# Editing a nanobody against a DUF493 domain-containing protein

A lone tyrosine, set among lysines, serines and aliphatic side chains, supplies the only aromatic ring in the site examined here. The target is a DUF493 domain-containing protein from Bacteroidota, and the binder is a 116-residue nanobody (VHH).

Target sequence: MAPSKIPSSDNQEWWDDFKNLLEDQYDFPSLYLFKFIAPKEQMADLKEVFIGNDINVKASSKGKYQSVTSRILVDSSQEIIDIYQRAGSIEGVISL

Starting nanobody sequence: QVQLQESGGGLVQAGGSLRLSCAASGNSFIIIAMGWYRQAPGKEREFVAGIEVEDIEYADSVKGRFTISRDNAKNTVYLQMNSLKPEDTAVYYCAAEYDELPGLYWGQGTQVTVSS

Computed backbone of the complex, before any changes:
């Protein structure tokens, strides 16, 4: 699998499709695995998306990027979407 | 488990072109970087080109002649080599870095020979 950009929150068709996919895949509440990668300069902002949840951070071998992993018990598909959109508002954040 | 398979090497005249491919398989781990290294006989392996996340980097000796690209859906990286010179003769190795695995993983290499 490869990294992918997070679409703008304005792309309603994409987010509606994603919501339908999540509701097809999951019965809520469910554990969801969030994984993002970002330039190290953006990590403070990215970590704030996950305040209150445990995270694991790993640096890339060249040290330019760091990934954040968090497994969160989510109550709905909208909670997943909210987290993706907050992460996606940060410049350079990529979904893994 | 982790498998990187290079292809596209061969013999070409100076000034010619080749396109190398490297496909990653054998697991579902996320690849955060892929690239190419080369090793000529009697020399150390040297970096040629790479993609880390969205950043592309080239060795100075190949800038303007080689182009790296990636097909995310196929976990495949390509190296388009144009204006080839005899000094480009080497075994070309694909390398990958996985998010959840330490270090670089290597293919077996593909021979590129540029005749004058």
């Amino acid at each position: 699998m490869a990294p992918s950009k997070i679409p703008s929150s304005d792309n309603q068709e994409w987010w509606d499709d994603f919501k339908n996919l999540l509701e097809d895949q999951y019965d809520f509440p469910s554990l969801y695995l969030f994984k993002f990668i970002a330039p190290k300069e953006q990590m403070a902002d990215l970590k704030e998306v996950f305040i209150g949840n445990d995270i694991n951070v790993k640096a890339s071998s060249k040290g330019k990027y760091q990934s954040v992993t968090s497994r969160i018990l989510v109550d709905s598909s909208q909670e997943i979407i909210d987290i993706y959109q907050r992460a996606g508002s940060i410049e350079g954040v990529i979904s893994l | 488990q982790v498998q990187l398979q290079e292809s596209g090497g061969g013999l070409v005249q100076a000034g010619g072109s080749l396109r190398l491919s490297c496909a990653a398989s054998g697991n579902s781990f996320i690849i955060i970087a892929m690239g190419w290294y080369r090793q000529a006989p009697g020399k150390e392996r040297e970096f040629v080109a790479g993609i880390e996340v969205e950043d592309i980097e080239y060795a100075d000796s190949v800038k303007g002649r080689f182009t790296i690209s990636r097909d995310n859906a196929k976990n495949t990286v390509y190296l388009q080599m144009n204006s080839l010179k005899p000094e480009d003769t080497a075994v070309y190795y694909c390398a990958a870095e996985y998010d959840e695995l330490p270090g670089l993983y290597w293919g077996q290499g593909t021979q590129v020979t540029v005749s004058s």

All structures and changes in binding here are computed, not measured in the lab. Numbering is sequential along each chain, rather than by an antibody scheme. Each candidate makes one edit to the working design, the best nanobody so far, and is compared with it.

## 1. Ile32Val

Is the Ile32Val candidate worth pursuing for binding?

Prediction: No, it is expected to bind worse. The edit trims one carbon from a CDR1 side chain. Neither the starting nanobody nor this candidate can be placed reliably on the target, so contacts cannot explain the difference. Ile32 stays.

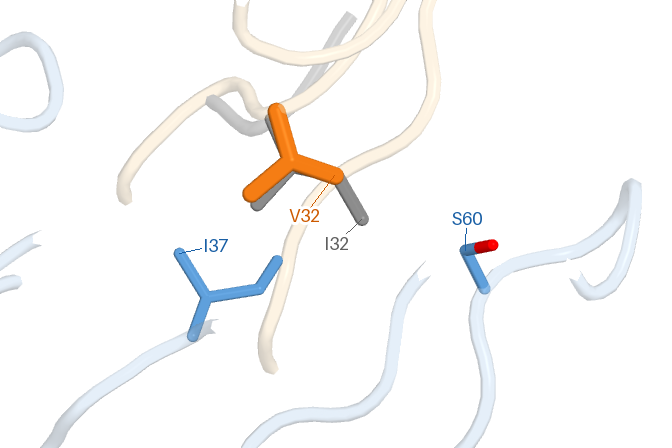
Ile32Val, with the old side chain in gray, the new one in orange, and target Ile37 and Ser60 in blue. Here and below, any dashes link polar atoms that lie close in one sampled model; some don't hold up in repeat predictions, and the text doesn't count them.

## 2. Glu54Val

In the model, does Glu54Val tighten or loosen the complex?

Prediction: It tightens the modelled complex. A credible binding arrangement now appears, with Val54 in CDR2 resting against target Ile94. That nonpolar neighbour probably suits valine better than a charged carboxylate. Val54 joins the working design.

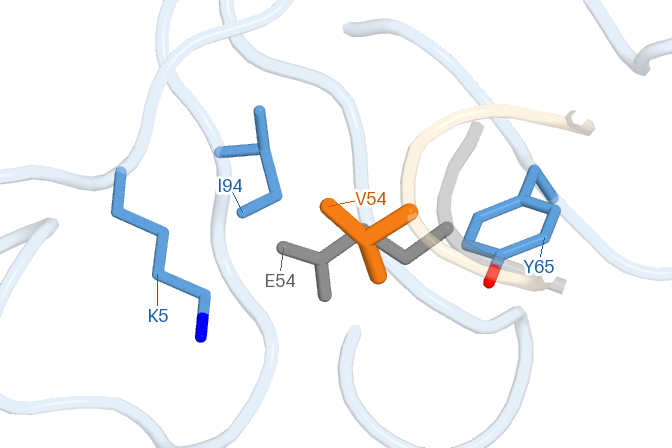
Glu54Val with target Lys5, Tyr65 and Ile94.

## 3. Tyr98Ile

At best estimate, does Tyr98Ile strengthen, weaken or preserve binding?

Prediction: It weakens binding, by this estimate. Tyr98 in CDR3 only grazes target Lys58, and isoleucine makes no consistent contact. Next door, binder Asp99 loses its hydrogen bonds to target Lys58 and Ser67, suggesting that the tyrosine helps shape the loop. Tyr98 stays.

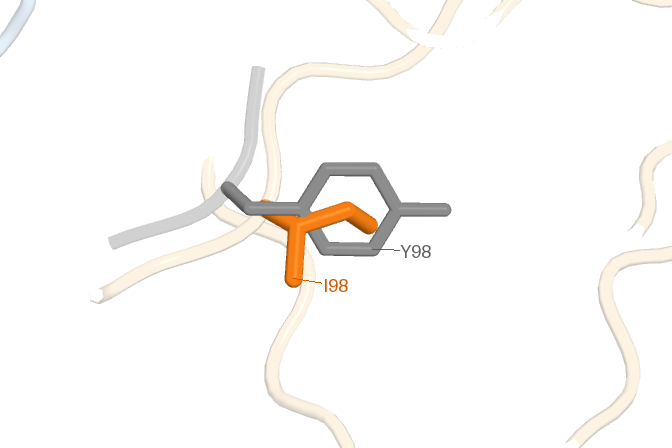
Tyr98Ile, with no target residue near enough to draw.

## 4. Glu52Asp

Is Glu52Asp worth pursuing for binding?

Prediction: No, it is expected to bind far worse. Glu52 in CDR2 lies against target Lys62 and Tyr65, whereas the aspartate candidate has no dependable placement. Aspartate keeps the charge but is one carbon shorter, so reach may matter. Glu52 stays.

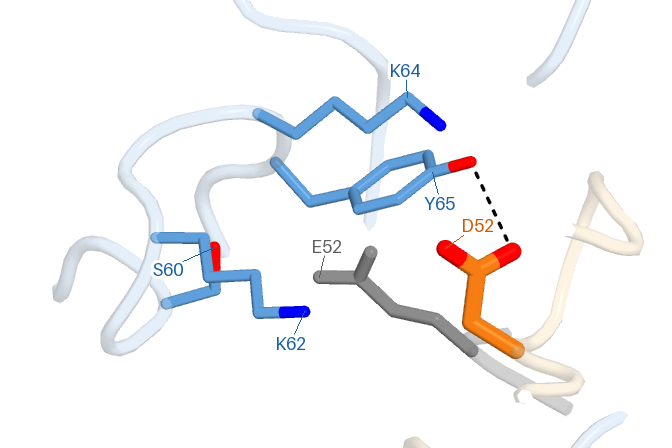
Glu52Asp with target Ser60, Lys62, Lys64 and Tyr65.

## 5. Ile30Ser

Does Ile30Ser tighten or loosen the computed complex?

Prediction: It tightens the computed complex greatly. Ile30 in CDR1 touches target Met1, Lys35 and Leu96. Serine keeps only the Leu96 contact, but binder Phe29 gains a backbone-to-backbone hydrogen bond with target Met1. The smaller side chain may let the two main chains pair up. Ser30 is carried forward.

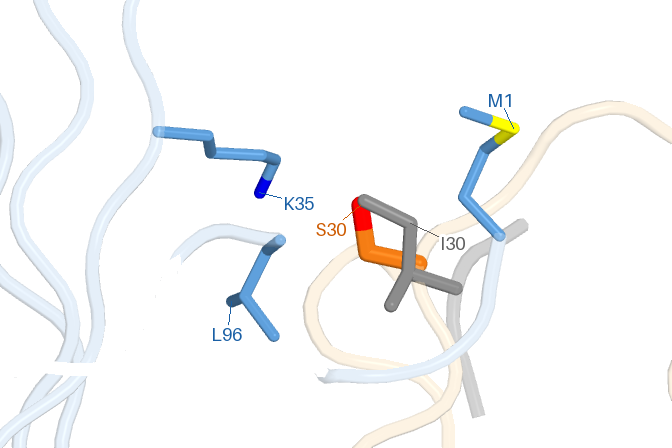
Ile30Ser with target Met1, Lys35 and Leu96.

## 6. Glu97Leu

Is Glu97Leu likely to strengthen, weaken or preserve binding?

Prediction: It sharply weakens predicted binding. Glu97 in CDR3 hydrogen-bonds to both the backbone and the side chain of target Ser61. Leucine's side chain can do neither, which may be why the nanobody's position becomes uncertain. Glu97 stays.

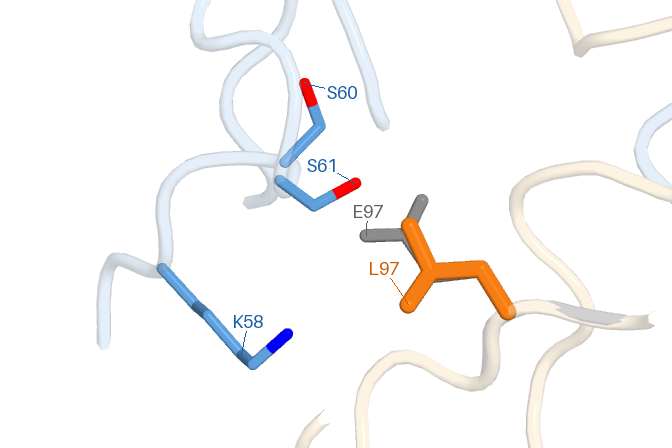
Glu97Leu laid onto the earlier design's pose, with target Lys58, Ser60 and Ser61.

## 7. Ser30Val

Is the Ser30Val candidate worth following up?

Prediction: No, it is expected to bind far worse. Valine still touches target Leu96, but hydrogen bonds vanish between binder Phe29 and target Met1, and between binder framework residue Asn72 and target Pro3. Branched like the original isoleucine, valine may hinder the approach of the target's N-terminus. Ser30 stays.

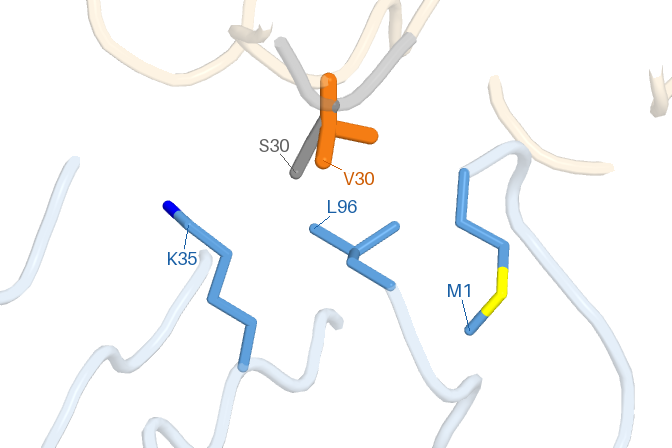
Ser30Val with target Met1, Lys35 and Leu96.

## 8. Glu52Leu

In the model, does Glu52Leu tighten or loosen the complex?

Prediction: It loosens the modelled complex severely. In the working design, Glu52 hydrogen-bonds to target Ser60 besides touching target Lys62 and Tyr65. Leucine has no polar tip for that bond, a plausible reason why no clear binding arrangement emerges. The edit is dropped.

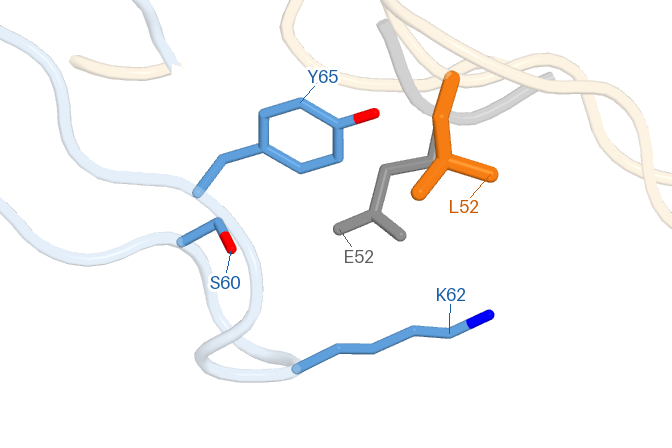
Glu52Leu laid onto the earlier design's pose, with target Ser60, Lys62 and Tyr65.

## 9. Ser30Gly

At best estimate, does Ser30Gly strengthen, weaken or preserve binding?

Prediction: It weakens binding greatly, by this estimate. Glycine removes the side chain that meets target Leu96, and the nanobody no longer docks convincingly. Smallness alone seems insufficient, perhaps because glycine also makes CDR1 too flexible. Ser30 stays.

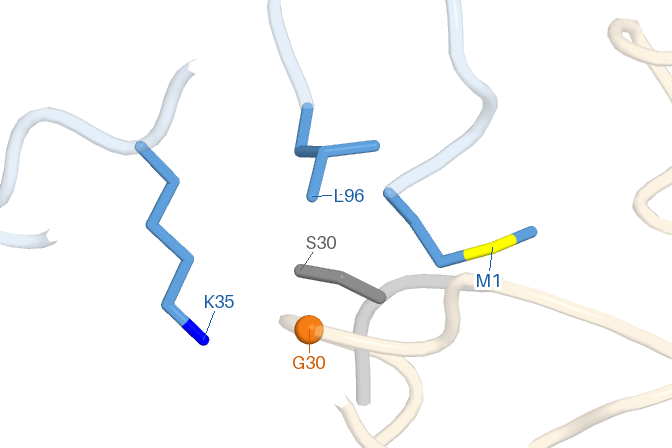
Ser30Gly with target Met1, Lys35 and Leu96.

## 10. Asp99Trp

Is Asp99Trp worth pursuing for binding?

Prediction: No, its computed binding is far worse. Asp99 in CDR3 forms a salt bridge with target Lys35, hydrogen-bonds to target Ser67 and touches target Leu96, while its backbone bonds to target Lys58. With tryptophan, no reliable placement remains. Lost charge and added bulk could both contribute. Asp99 stays.

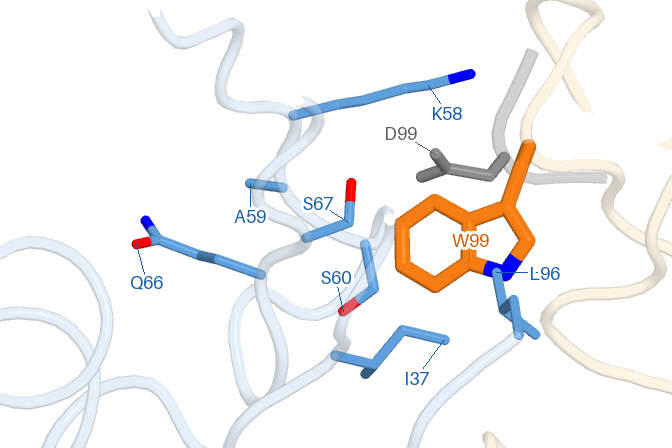
Asp99Trp with target residues including Ile37, Lys58, Ser67 and Leu96.

## 11. Ile32His

Does Ile32His tighten or loosen the modelled complex?

Prediction: The modelled complex is much looser. Binder Ile32 sits against target Ile37, pairing two aliphatic side chains. Histidine leaves the docking uncertain, and its flat, polar ring is probably a poor match for this spot. Ile32 stays.

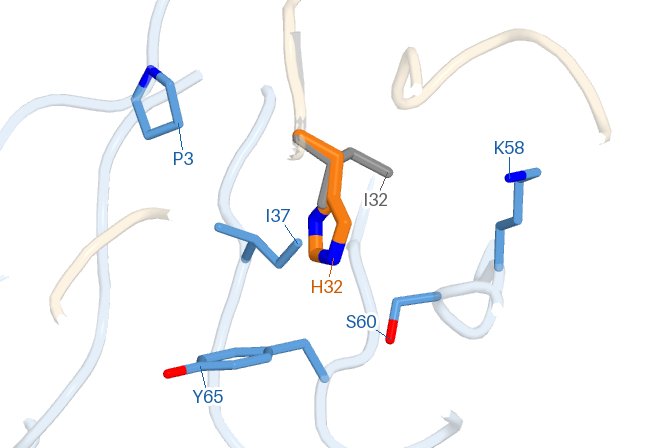
Ile32His laid onto the earlier design's pose, with target residues including Ile37, Ser60 and Tyr65.

## 12. Pro102Asp

Is Pro102Asp likely to strengthen, weaken or preserve binding?

Prediction: It strengthens predicted binding. Pro102 in CDR3 has no lasting contact with the target, whereas aspartate forms a salt bridge with target Lys58. The gain plausibly comes from giving that lysine an oppositely charged partner. Asp102 joins Ser30 and Val54 in the working design.

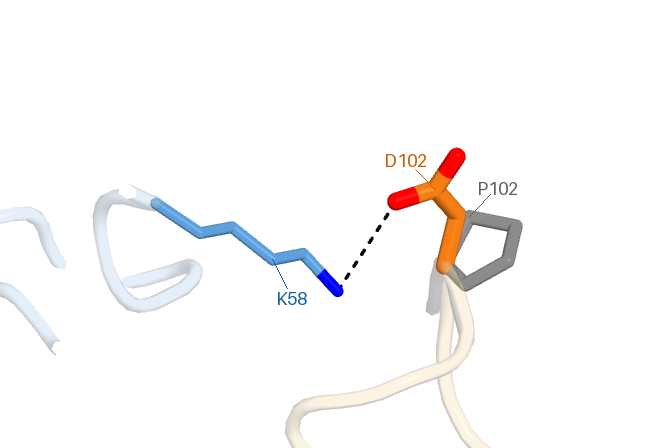
Pro102Asp with target Lys58.

## 13. Glu97Thr

Is the Glu97Thr candidate worth following up?

Prediction: No, it is expected to bind far worse. The edit removes the carboxylate that bonds to target Ser61, and the model finds no trustworthy arrangement. Threonine can form hydrogen bonds, but it is neutral and probably too short to stand in. Glu97 stays.

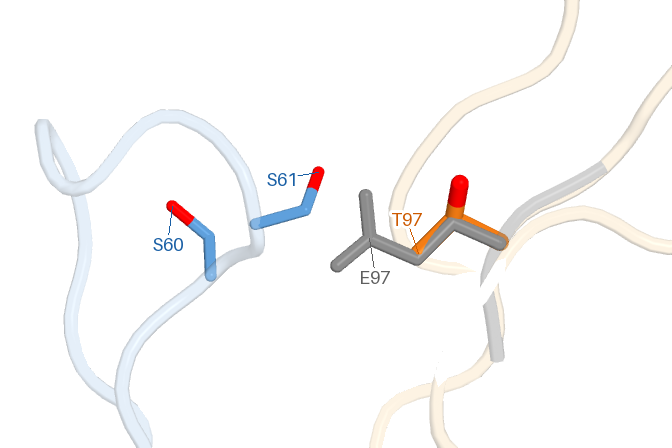
Glu97Thr laid onto the earlier design's pose, with target Ser60 and Ser61.

## 14. Glu52Met

In the model, does Glu52Met tighten or loosen the complex?

Prediction: It loosens the modelled complex greatly. Methionine keeps the contact with target Tyr65 but loses glutamate's hydrogen bond to target Ser60 and its contact with target Lys62. Length without a carboxylate appears inadequate. Glu52 stays.

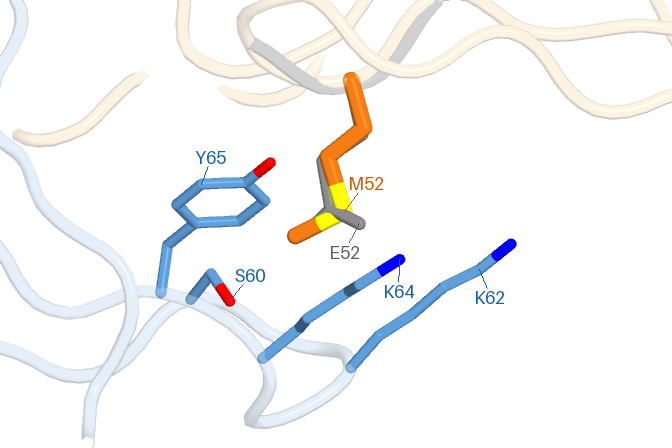
Glu52Met with target Ser60, Lys62, Lys64 and Tyr65.

## 15. Glu52Asp

With Ser30 and Asp102 now in the binder, does Glu52Asp strengthen, weaken or preserve binding?

Prediction: It again weakens predicted binding sharply. This time the nanobody can be placed, but aspartate touches only target Tyr65, losing the links to target Ser60 and Lys62. Together with leucine and methionine, this suggests that the position needs both reach and an acidic tip. Glu52 stays.

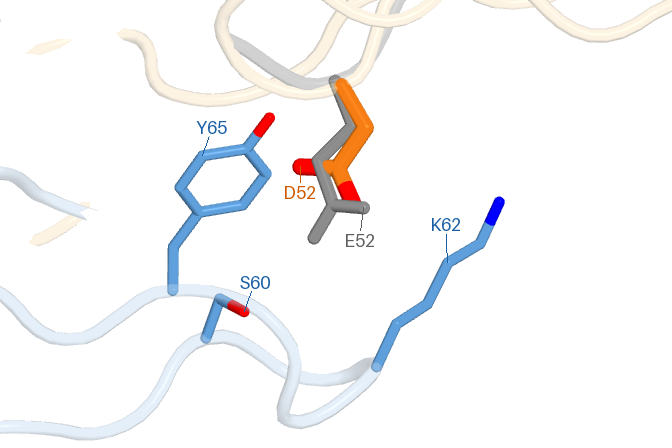
Glu52Asp with target Ser60, Lys62 and Tyr65.

## 16. Leu101Gly

Is Leu101Gly worth pursuing for binding?

Prediction: No, its computed binding is far worse. Leu101 in CDR3 hydrogen-bonds to target Lys58 through its backbone. Glycine could do the same, so that contact does not explain why the docking becomes unreliable. Added loop flexibility is one possibility. Leu101 stays.

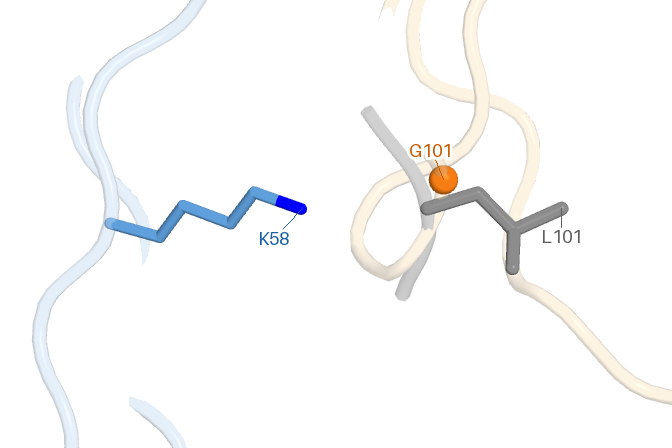
Leu101Gly with target Lys58.

## 17. Asp55Gln

Does Asp55Gln tighten or loosen the computed complex?

Prediction: The computed complex is much looser. Asp55 in CDR2 forms a salt bridge with target Lys64, and both touches and hydrogen-bonds to target Tyr65. The glutamine candidate has no well-defined placement, probably because its longer, neutral side chain cannot reproduce that network. Asp55 stays.

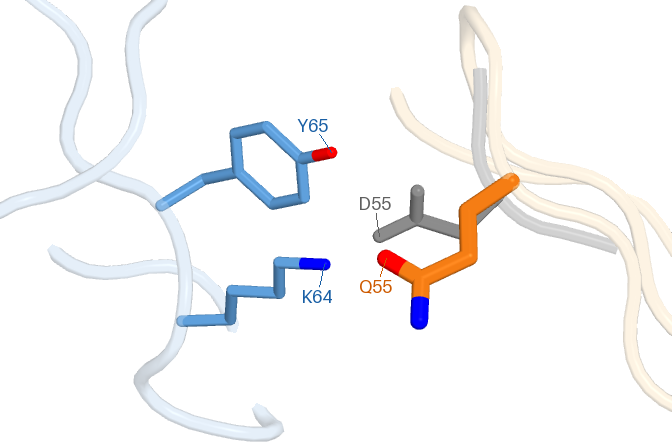
Asp55Gln laid onto the earlier design's pose, with target Lys64 and Tyr65.

## 18. Val54Leu

At best estimate, does Val54Leu strengthen, weaken or preserve binding?

Prediction: It roughly preserves binding, by this estimate. Leucine keeps the contact with target Ile94 and also reaches target Lys5. Elsewhere, binder Ser30 gains a contact with target Lys35, while binder Glu52 loses its hydrogen bond to target Ser60. These changes may offset one another. The working design keeps Val54.

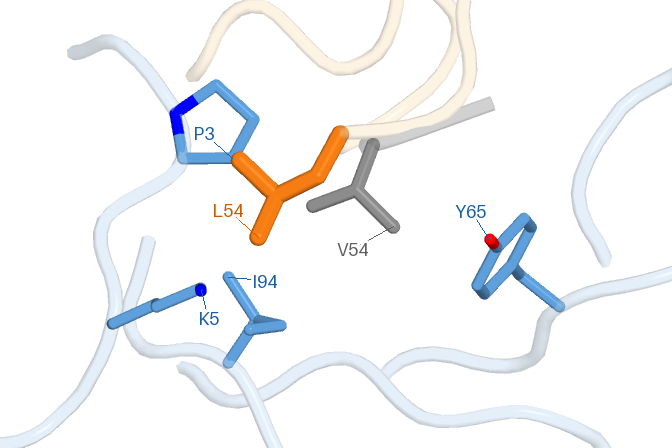
Val54Leu with target Pro3, Lys5, Tyr65 and Ile94.

## 19. Asp99Glu

Is the Asp99Glu candidate worth pursuing for binding?

Prediction: No, it is expected to bind far worse. Glutamate keeps the hydrogen bond to target Ser67 and touches target Lys35 and Leu96. However, the Lys35 salt bridge and the backbone hydrogen bond to target Lys58 are gone. The extra carbon probably upsets their geometry. Asp99 stays.

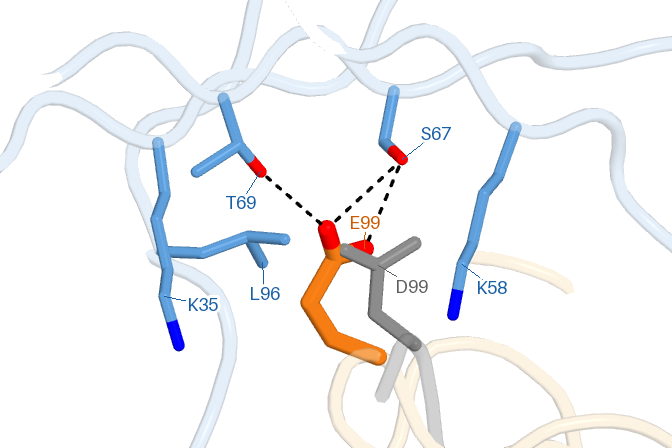
Asp99Glu with target Lys35, Lys58, Ser67, Thr69 and Leu96.

## The resulting design

The best design combines Glu54Val, Ile30Ser and Pro102Asp. It is predicted to bind far better than the starting nanobody, and its interface is modelled with confidence.

Final sequence: QVQLQESGGGLVQAGGSLRLSCAASGNSFSIIAMGWYRQAPGKEREFVAGIEVVDIEYADSVKGRFTISRDNAKNTVYLQMNSLKPEDTAVYYCAAEYDELDGLYWGQGTQVTVSS

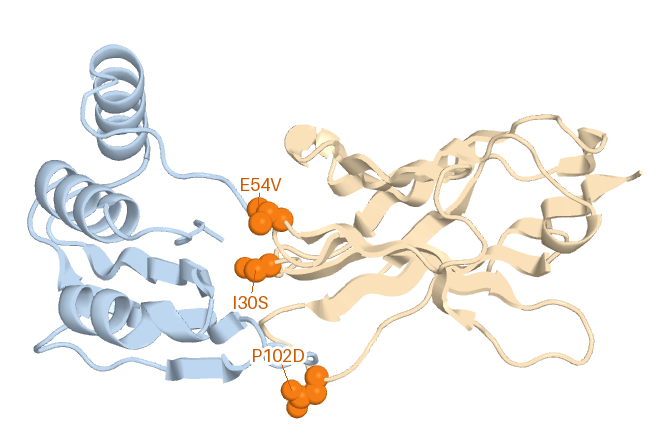
The whole final complex, with the target in pale blue, the binder in pale orange and the side chains that differ from the start as orange spheres.

## What this target wants from a binder

The predictions favor acidic side chains facing the target's lysines. Binder Asp55 pairs with target Lys64, Asp99 with target Lys35, and Asp102 with target Lys58. Binder Glu57 and Glu100 add salt bridges to target Lys62 and Lys35 respectively, though no candidate tests them. Length appears to matter alongside charge: glutamate is favored at binder positions 52 and 97, where it reaches target Ser60 and Ser61, and aspartate at binder position 99.

For the nonpolar contacts, the predictions favor isoleucine at binder position 32, against target Ile37, and valine or leucine at 54, against target Ile94. The unedited binder Val53 touches both of these isoleucines and target Tyr65. Serine is favored at binder position 30, between Phe29 and Ile31, whose backbones bond to that of target Met1.

The predictions argue against neutral replacements at binder positions 52, 55, 97 and 99, and against exchanging aspartate and glutamate at 52 or 99. They also disfavor glutamate at 54, valine or histidine at 32, branched aliphatic side chains at 30, and glycine at 30 or 101. Binder Tyr98 and Leu101 are best kept, since side chains with little direct contact may still hold CDR3 in shape.